Nanobody design against an archaeal winged helix-turn-helix protein

The target is a winged helix-turn-helix domain-containing protein from Archaea.

Target sequence: MAEELKDRILKFLEDKRGQKFNIRAISKELGISYATCLKWVEVLIAENKIKVEDYGNIKLVWVEENERPSGEN

Starting nanobody, numbered sequentially along its chain: QVQLVESGGGLVQPGGSLRLSCAASRSISGFILMGWYRQAPGKERESVASHFRSGFTYYADSVKGRFTISRDNAKNTVYLQMNSLKPEDTAVYYCTTVLRRGNERSWGQGTQVTVSS

The two are predicted to dock like this:
């Protein structure tokens, strides 16, 4: 299902916290089309679940590592 | 440095409409996205709608079909048309952007929307 792909993308990035990936790398790793991957990556950006940097014709996304002692748990 | 100024909030009855505006101090063609979040008392801030440079538009499930995001590049402004408003839409609405360069999300100061009979 469509939301399952969003969760797979997020989990992939969470398993690789701090590592930056372009859209093509993620799409290849998960076996999905570039267009589908980009769509769900943009949803995750809109939801503020992942970070993004745009360097012209390349877009890098990642999940931030420990930014501050969360205090939680 | 980006300044975002929201306007258009207010008090409205259930079923009513409001149009929010967010004017940016820089050309909005240089953003990855502009959009809207909201925060109700005692709740986490949540994404409402975003308009991406790619042309993609995002809407939270709770507002799909009722809210429409649009932009006017000449005025450096993004709009949120909110129709069929419900009490659950009551919140402070924040304009937000993500710049293409650097991982920098900027926020406006917010505008109050209150839906109440």
């Amino acid at each position: 299902m469509a939301e399952e792909l969003k969760d797979r993308i997020l989990k992939f990035l969470e398993d690789k916290r701090g590592q930056k990936f372009n859209i093509r790398a993620i799409s290849k790793e998960l076996g999905i089309s570039y267009a589908t991957c980009l769509k769900w990556v943009e949803v995750l950006i809109a939801e503020n679940k992942i970070k993004v940097e745009d360097y012209g014709n390349i877009k890098l996304v990642w999940v931030e590592e420990n930014e501050r002692p969360s205090g939680e748990n | 440095q980006v300044q975002l100024v929201e306007s258009g909030g207010g008090l409205v009855q259930p079923g009513g409409s409001l149009r929010l505006s967010c004017a940016a101090s820089r050309s909005i063609s240089g953003f990855i996205l502009m959009g809207w979040y909201r925060q109700a008392p005692g709740k986490e801030r949540e994404s409402v709608a975003s308009h991406f440079r790619s042309g993609f538009t995002y809407y939270a499930d709770s507002v799909k079909g009722r809210f429409t995001i649009s932009r006017d590049n000449a005025k450096n402004t993004v709009y949120l048309q909110m129709n069929s408003l419900k009490p659950e839409d009551t919140a402070v609405y924040y304009c937000t952007t993500v710049l293409r360069r650097g991982n920098e999300r900027s926020w406006g100061q917010g505008t109050q929307v209150t839906v109440s009979s």

All structures and binding outcomes here are predictions from modeled interfaces, not measurements.

The first mutant combined F52R and Y58N in the binder's CDR2, and it scored far below the starting design. F52 had packed against the target helix at E42, I45 and A46, while Y58 had covered V43 and A46 and hydrogen-bonded to E47. The mutant had no reliable pose. Polar replacements probably suited this largely nonpolar patch poorly, though neither edit was tested alone.

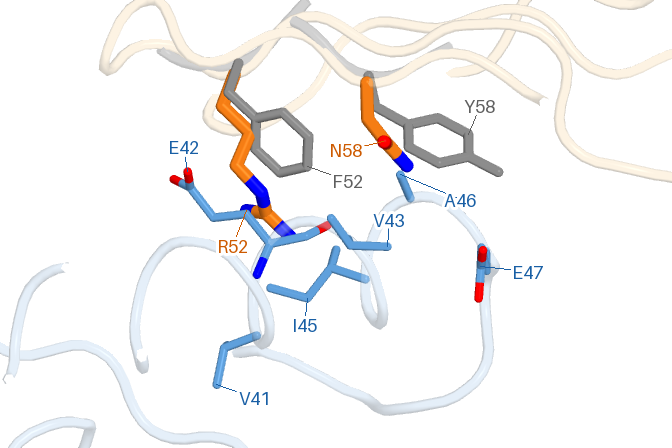
F52R and Y58N laid onto the earlier pose near target E42, V43, I45, A46 and E47, with old side chains gray, new ones orange and target residues blue. Here and below, any dashes link polar atoms that lie close in one sampled model; some don't hold up in repeat predictions, and the text doesn't count them.

Pairing F52L with S54L, also in CDR2, gave far weaker predicted binding than the start. The model could not place this binder with confidence. Leucine kept position 52 hydrophobic but lacked the broad ring, and at position 54 it could not replace serine's hydrogen bond to target E42. Either change may have been responsible.

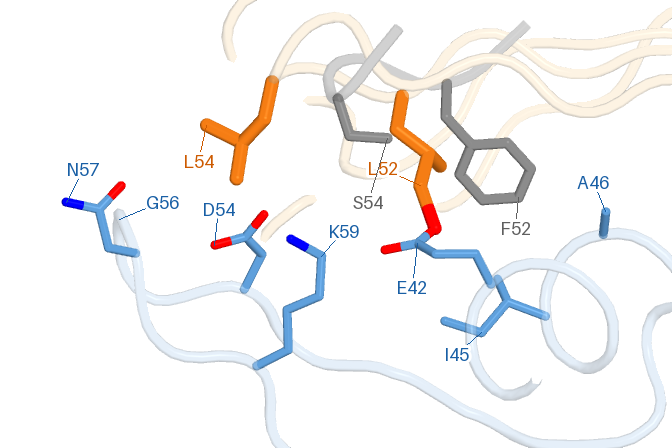
F52L and S54L near target E42, I45, A46, D54 and K59.

With I32Y in CDR1, predicted affinity increased. Isoleucine had touched only V52 and D54 on the target's strand. Tyrosine kept those contacts, reached target I45 and K59, and hydrogen-bonded to E42, linking strand and helix. This apparently outweighed losses nearby: binder S54 gave up its bond to E42, F52 its packing on I45, and F56 its packing on V43. The mutant became the running best.

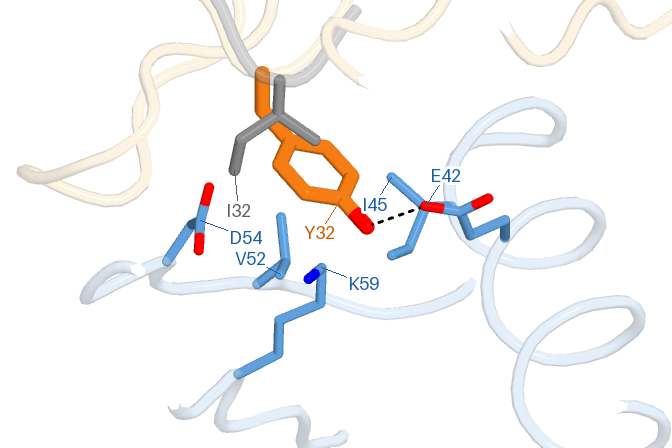
I32Y among target E42, I45, V52, D54 and K59.

A mutant carrying Y32N and the CDR2 edit S50L was predicted to bind far worse than the running best. Binder S50 had only grazed target A46, whereas Y32 had supplied broad packing and a bond to E42. No dependable pose emerged, so the cost of shrinking one side chain could not be separated from that of enlarging the other.

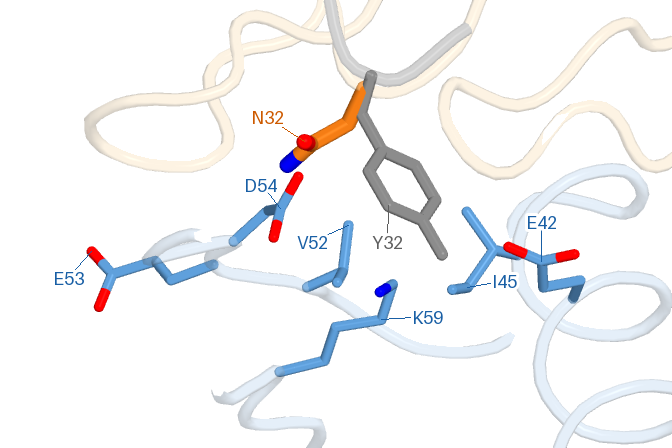
Y32N laid onto the earlier pose beside target E42, I45, V52, D54 and K59.

N103G in CDR3 left predicted binding about the same. Asparagine had rested on target W62, while glycine only brushed V52 and E53, and binder Y32 gained packing on E42. The W62 contact therefore seemed dispensable, but the edit was not kept.

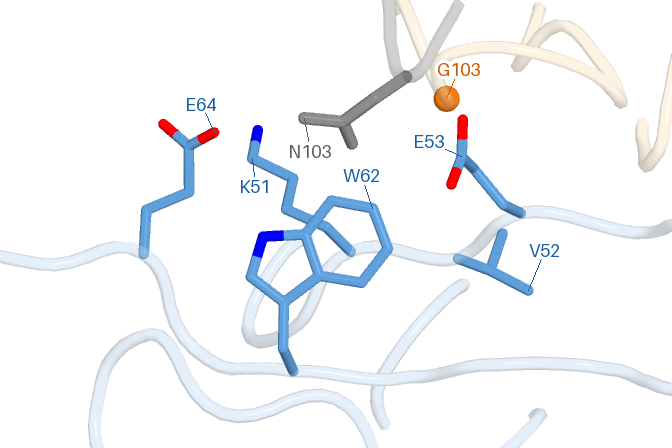
N103G near target V52, E53 and W62.

Y32N on its own scored far below the running best, again without a trustworthy pose. The edit could thus cause a large loss without S50L. Asparagine can donate hydrogen bonds, but it was probably too short to reach target E42 and too small to replace the ring's packing.

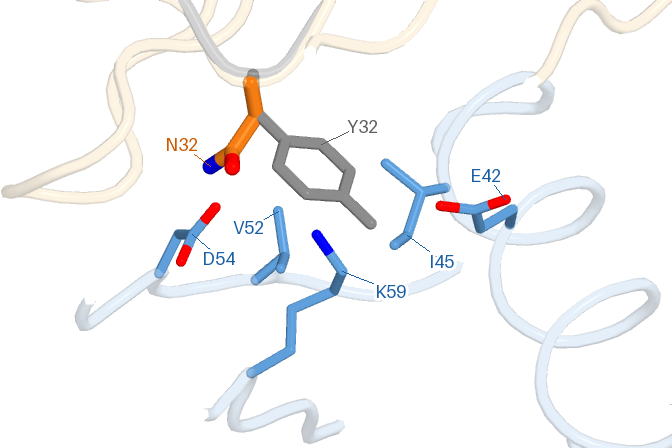
Y32N with target E42, I45, V52, D54 and K59.

The predicted effect of Y32R was strongly negative, and the binder's placement became uncertain. Arginine had the length to reach the target's acidic E42 or D54, but the site also held I45, V52 and the positive K59. A flexible cation was presumably a poor substitute for a flat ring in that mixed setting.

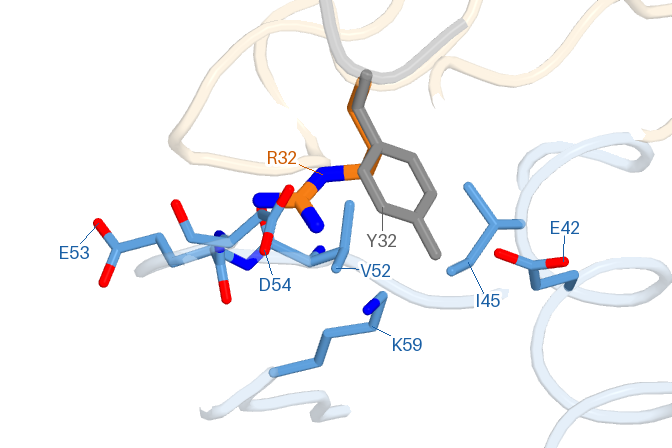
Y32R laid onto the earlier pose among target E42, I45, V52, D54 and K59.

Predicted affinity also decreased sharply with Y32F. Phenylalanine preserved the packing on target I45, V52, D54 and K59, but could not hydrogen-bond to E42. Since the two side chains differ only by a hydroxyl, this was the clearest evidence that the bond mattered and that a ring alone was insufficient.

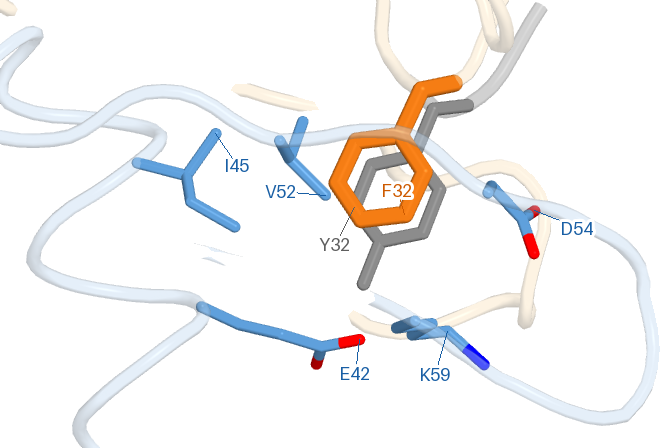
Y32F against target E42, I45, V52, D54 and K59.

Together, S54K and Y58M in CDR2 were predicted to bind worse than the running best. Serine had lightly touched target E42, and lysine instead brought a positive charge near target K59. Methionine packed on E42 and V43 but lost tyrosine's contact with A46 and its bond to E47. Binder L33 gained packing on A46, while S47 and F52 lost their hold on it and F56 left E42. Charge repulsion and disturbed helix contacts were both plausible causes.

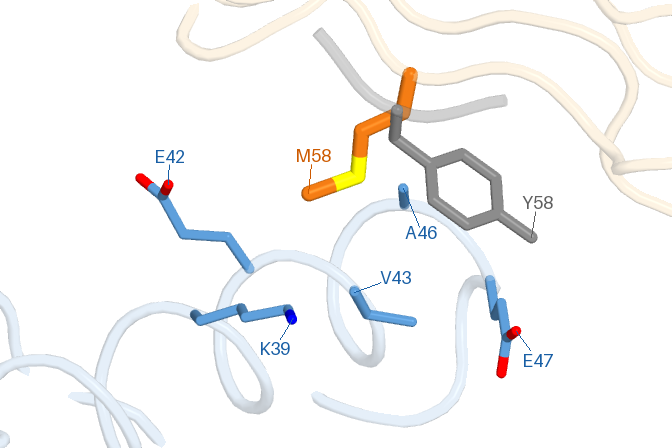
Y58M beside target K39, E42, V43, A46 and E47.

R105H in CDR3 weakened predicted binding. Like arginine, histidine hydrogen-bonded to the backbone of target I45 and both bonded to and packed on the loop residue N48, so the contacts did not explain the decline. Arginine's reach or positive charge may have suited the end of this helix better.

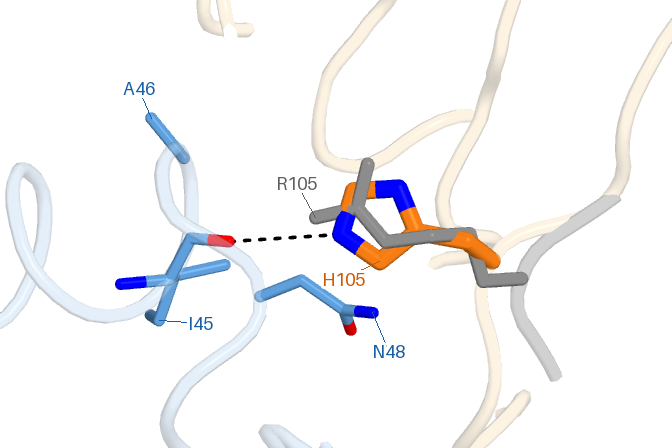
R105H near target I45, A46 and N48.

The CDR2 edit S54T scored above the running best. Where serine had made only glancing contact with target E42, threonine hydrogen-bonded to it and packed against it. Binder Y32 also gained packing on E42, F52 on I45, and F56 on K39. The added methyl group may have filled a small space while steadying the hydroxyl. The running best now carried I32Y and S54T.

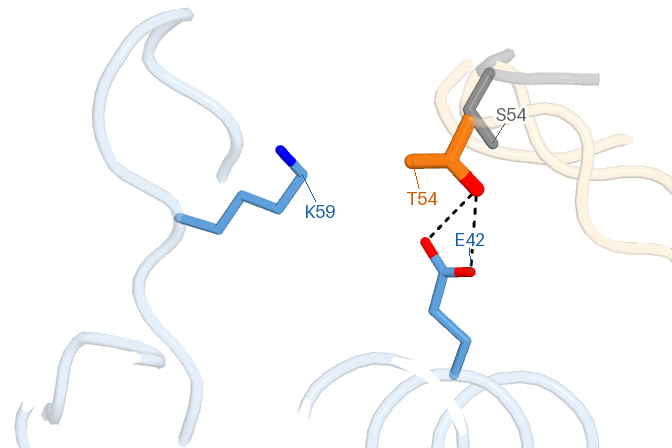
S54T with target E42 and K59.

On this background, Y32M made predicted binding much weaker. Methionine still packed on target V52 and D54, but lost tyrosine's contacts with E42 and K59, including the hydrogen bond. Binder T54 also stopped packing on E42, and F56 on K39, suggesting that the tyrosine had helped seat CDR2 against the helix.

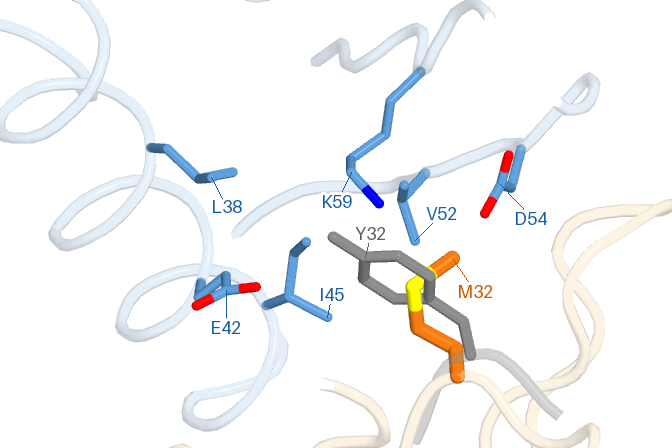
Y32M among target E42, I45, V52, D54 and K59.

R105I had a large negative predicted effect. Isoleucine has no side-chain donor, so it lost arginine's bonds to the target's I45 backbone and N48, and hardly met N48 at all. The loosening extended to CDR2, where binder F52 left I45 and T54 lost both its bond and its packing with E42.

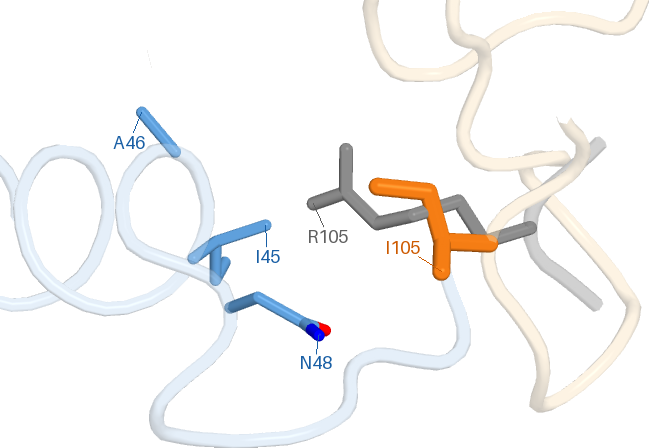
R105I beside target I45, A46 and N48.

The Y32T mutant was predicted to bind much worse than the running best. Threonine offered a hydroxyl, but only skimmed target V52 and D54 and made no bond to E42. Binder T54 lost its packing on E42 as well. Read alongside Y32F, this suggested that the site needed both the hydroxyl and the ring that carried it into position.

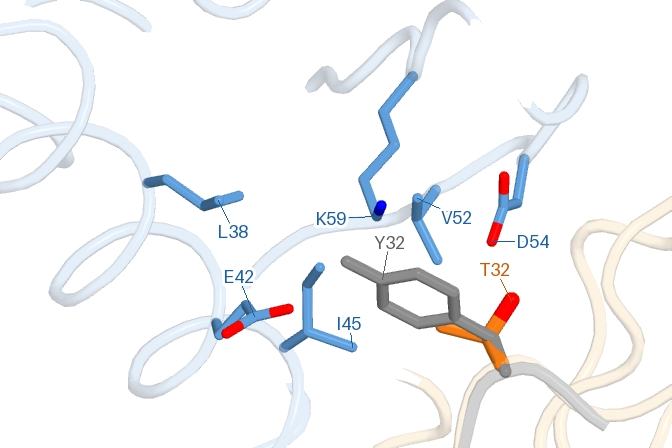
Y32T near target E42, I45, V52, D54 and K59.

Combining R53N in CDR2 with R105Y in CDR3 greatly decreased predicted affinity. Binder R53 had formed a salt bridge with target D54, which neutral asparagine scarcely reached. Tyrosine at 105 kept the bond to the I45 backbone but lost N48. Binder Y37 also lost its bond to the N48 backbone, and R100 its backbone bond and packing with D54. With both regions disturbed, neither edit could be singled out.

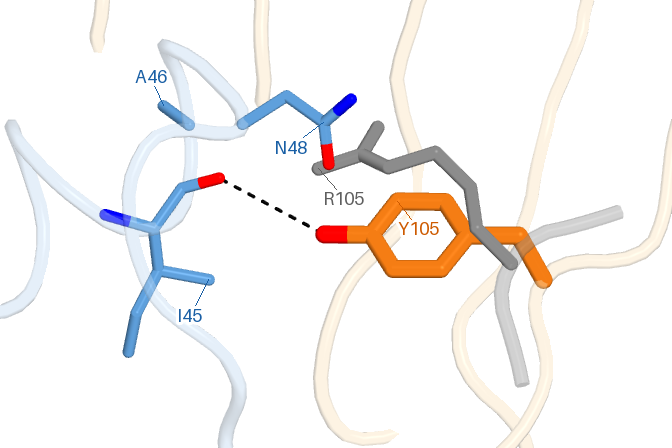
R105Y near target I45, A46 and N48.

F56R in CDR2 scored below the running best. Phenylalanine had lain across target K39, E42 and V43. Arginine kept K39 and formed a salt bridge with E42 but lost V43, while binder F52 lost I45 and A46 and T54 lost its packing on E42. The new charge pair apparently did not repay the lost packing.

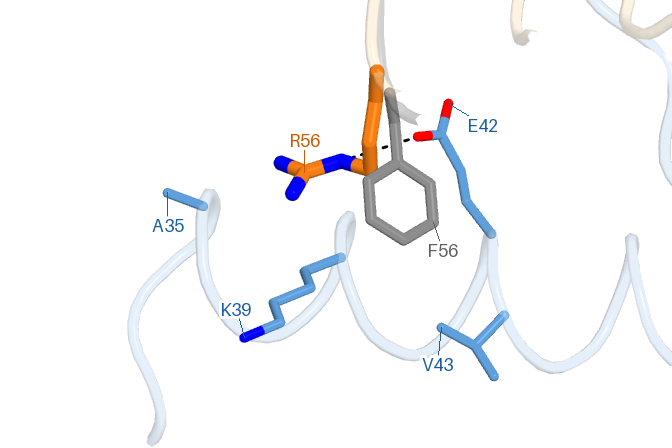
F56R beside target K39, E42 and V43.

With G30S in CDR1 and N103G in CDR3, predicted binding was stronger, and both edits were kept. Neither glycine nor serine at position 30 made a consistent target contact. Glycine at 103 gave up target W62 and only grazed V52, but neighboring binder G102 gained a backbone hydrogen bond to E53, perhaps because the loop could bend more freely. N103G alone had made little difference before S54T was present, and G30S was never tested alone, so the gain could be assigned only to the pair.

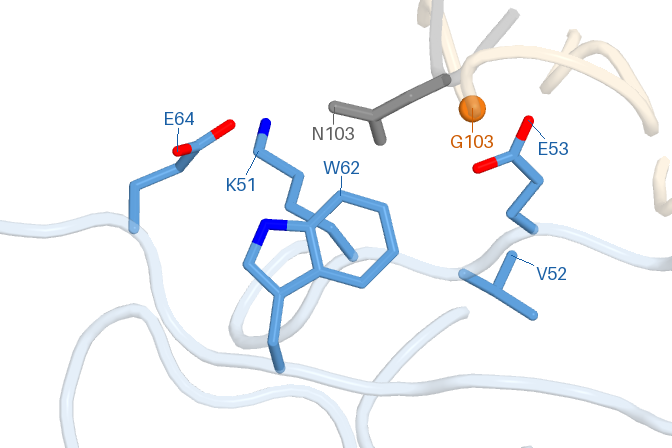
N103G near target V52, E53 and W62.

This mutant was the best design overall, carrying G30S, I32Y, S54T and N103G. It had a confidently modeled interface and was predicted to bind far better than the start.

Final sequence: QVQLVESGGGLVQPGGSLRLSCAASRSISSFYLMGWYRQAPGKERESVASHFRTGFTYYADSVKGRFTISRDNAKNTVYLQMNSLKPEDTAVYYCTTVLRRGGERSWGQGTQVTVSS

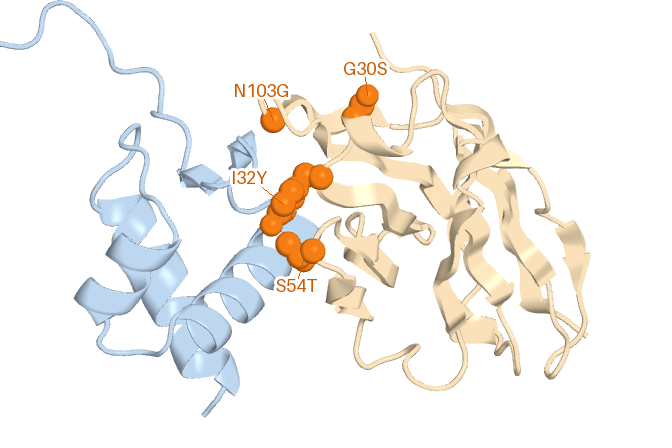
The whole final complex, with the target pale blue, the binder pale orange and side chains that differ from the start shown as orange spheres.

The predictions favored a binder that gripped both the target helix around E42 and the strand from V52 to D54. Binder position 32 linked them and needed tyrosine, with its ring on V52, D54 and K59 and its hydroxyl on E42. Smaller, charged or purely nonpolar side chains there all scored lower. At binder position 54, threonine was favored, giving E42 a further hydroxyl partner and close packing.

Along the helix, the favored design kept aromatic F52, F56 and Y58 over target K39 through A46, although only F56 was tested alone. At the helix's end, binder position 105 favored arginine bonding to the I45 backbone and N48, alongside backbone bonds from the binder's framework residues Y37 and S47. On the strand, binder R100 held D54 through a salt bridge and a backbone bond, and G102 bonded to E53 in a loop with glycine at 103. The predictions argued against trading aromatic packing for charge, removing hydrogen-bond donors that faced E42 or N48, and, more tentatively, placing a lysine near target K59.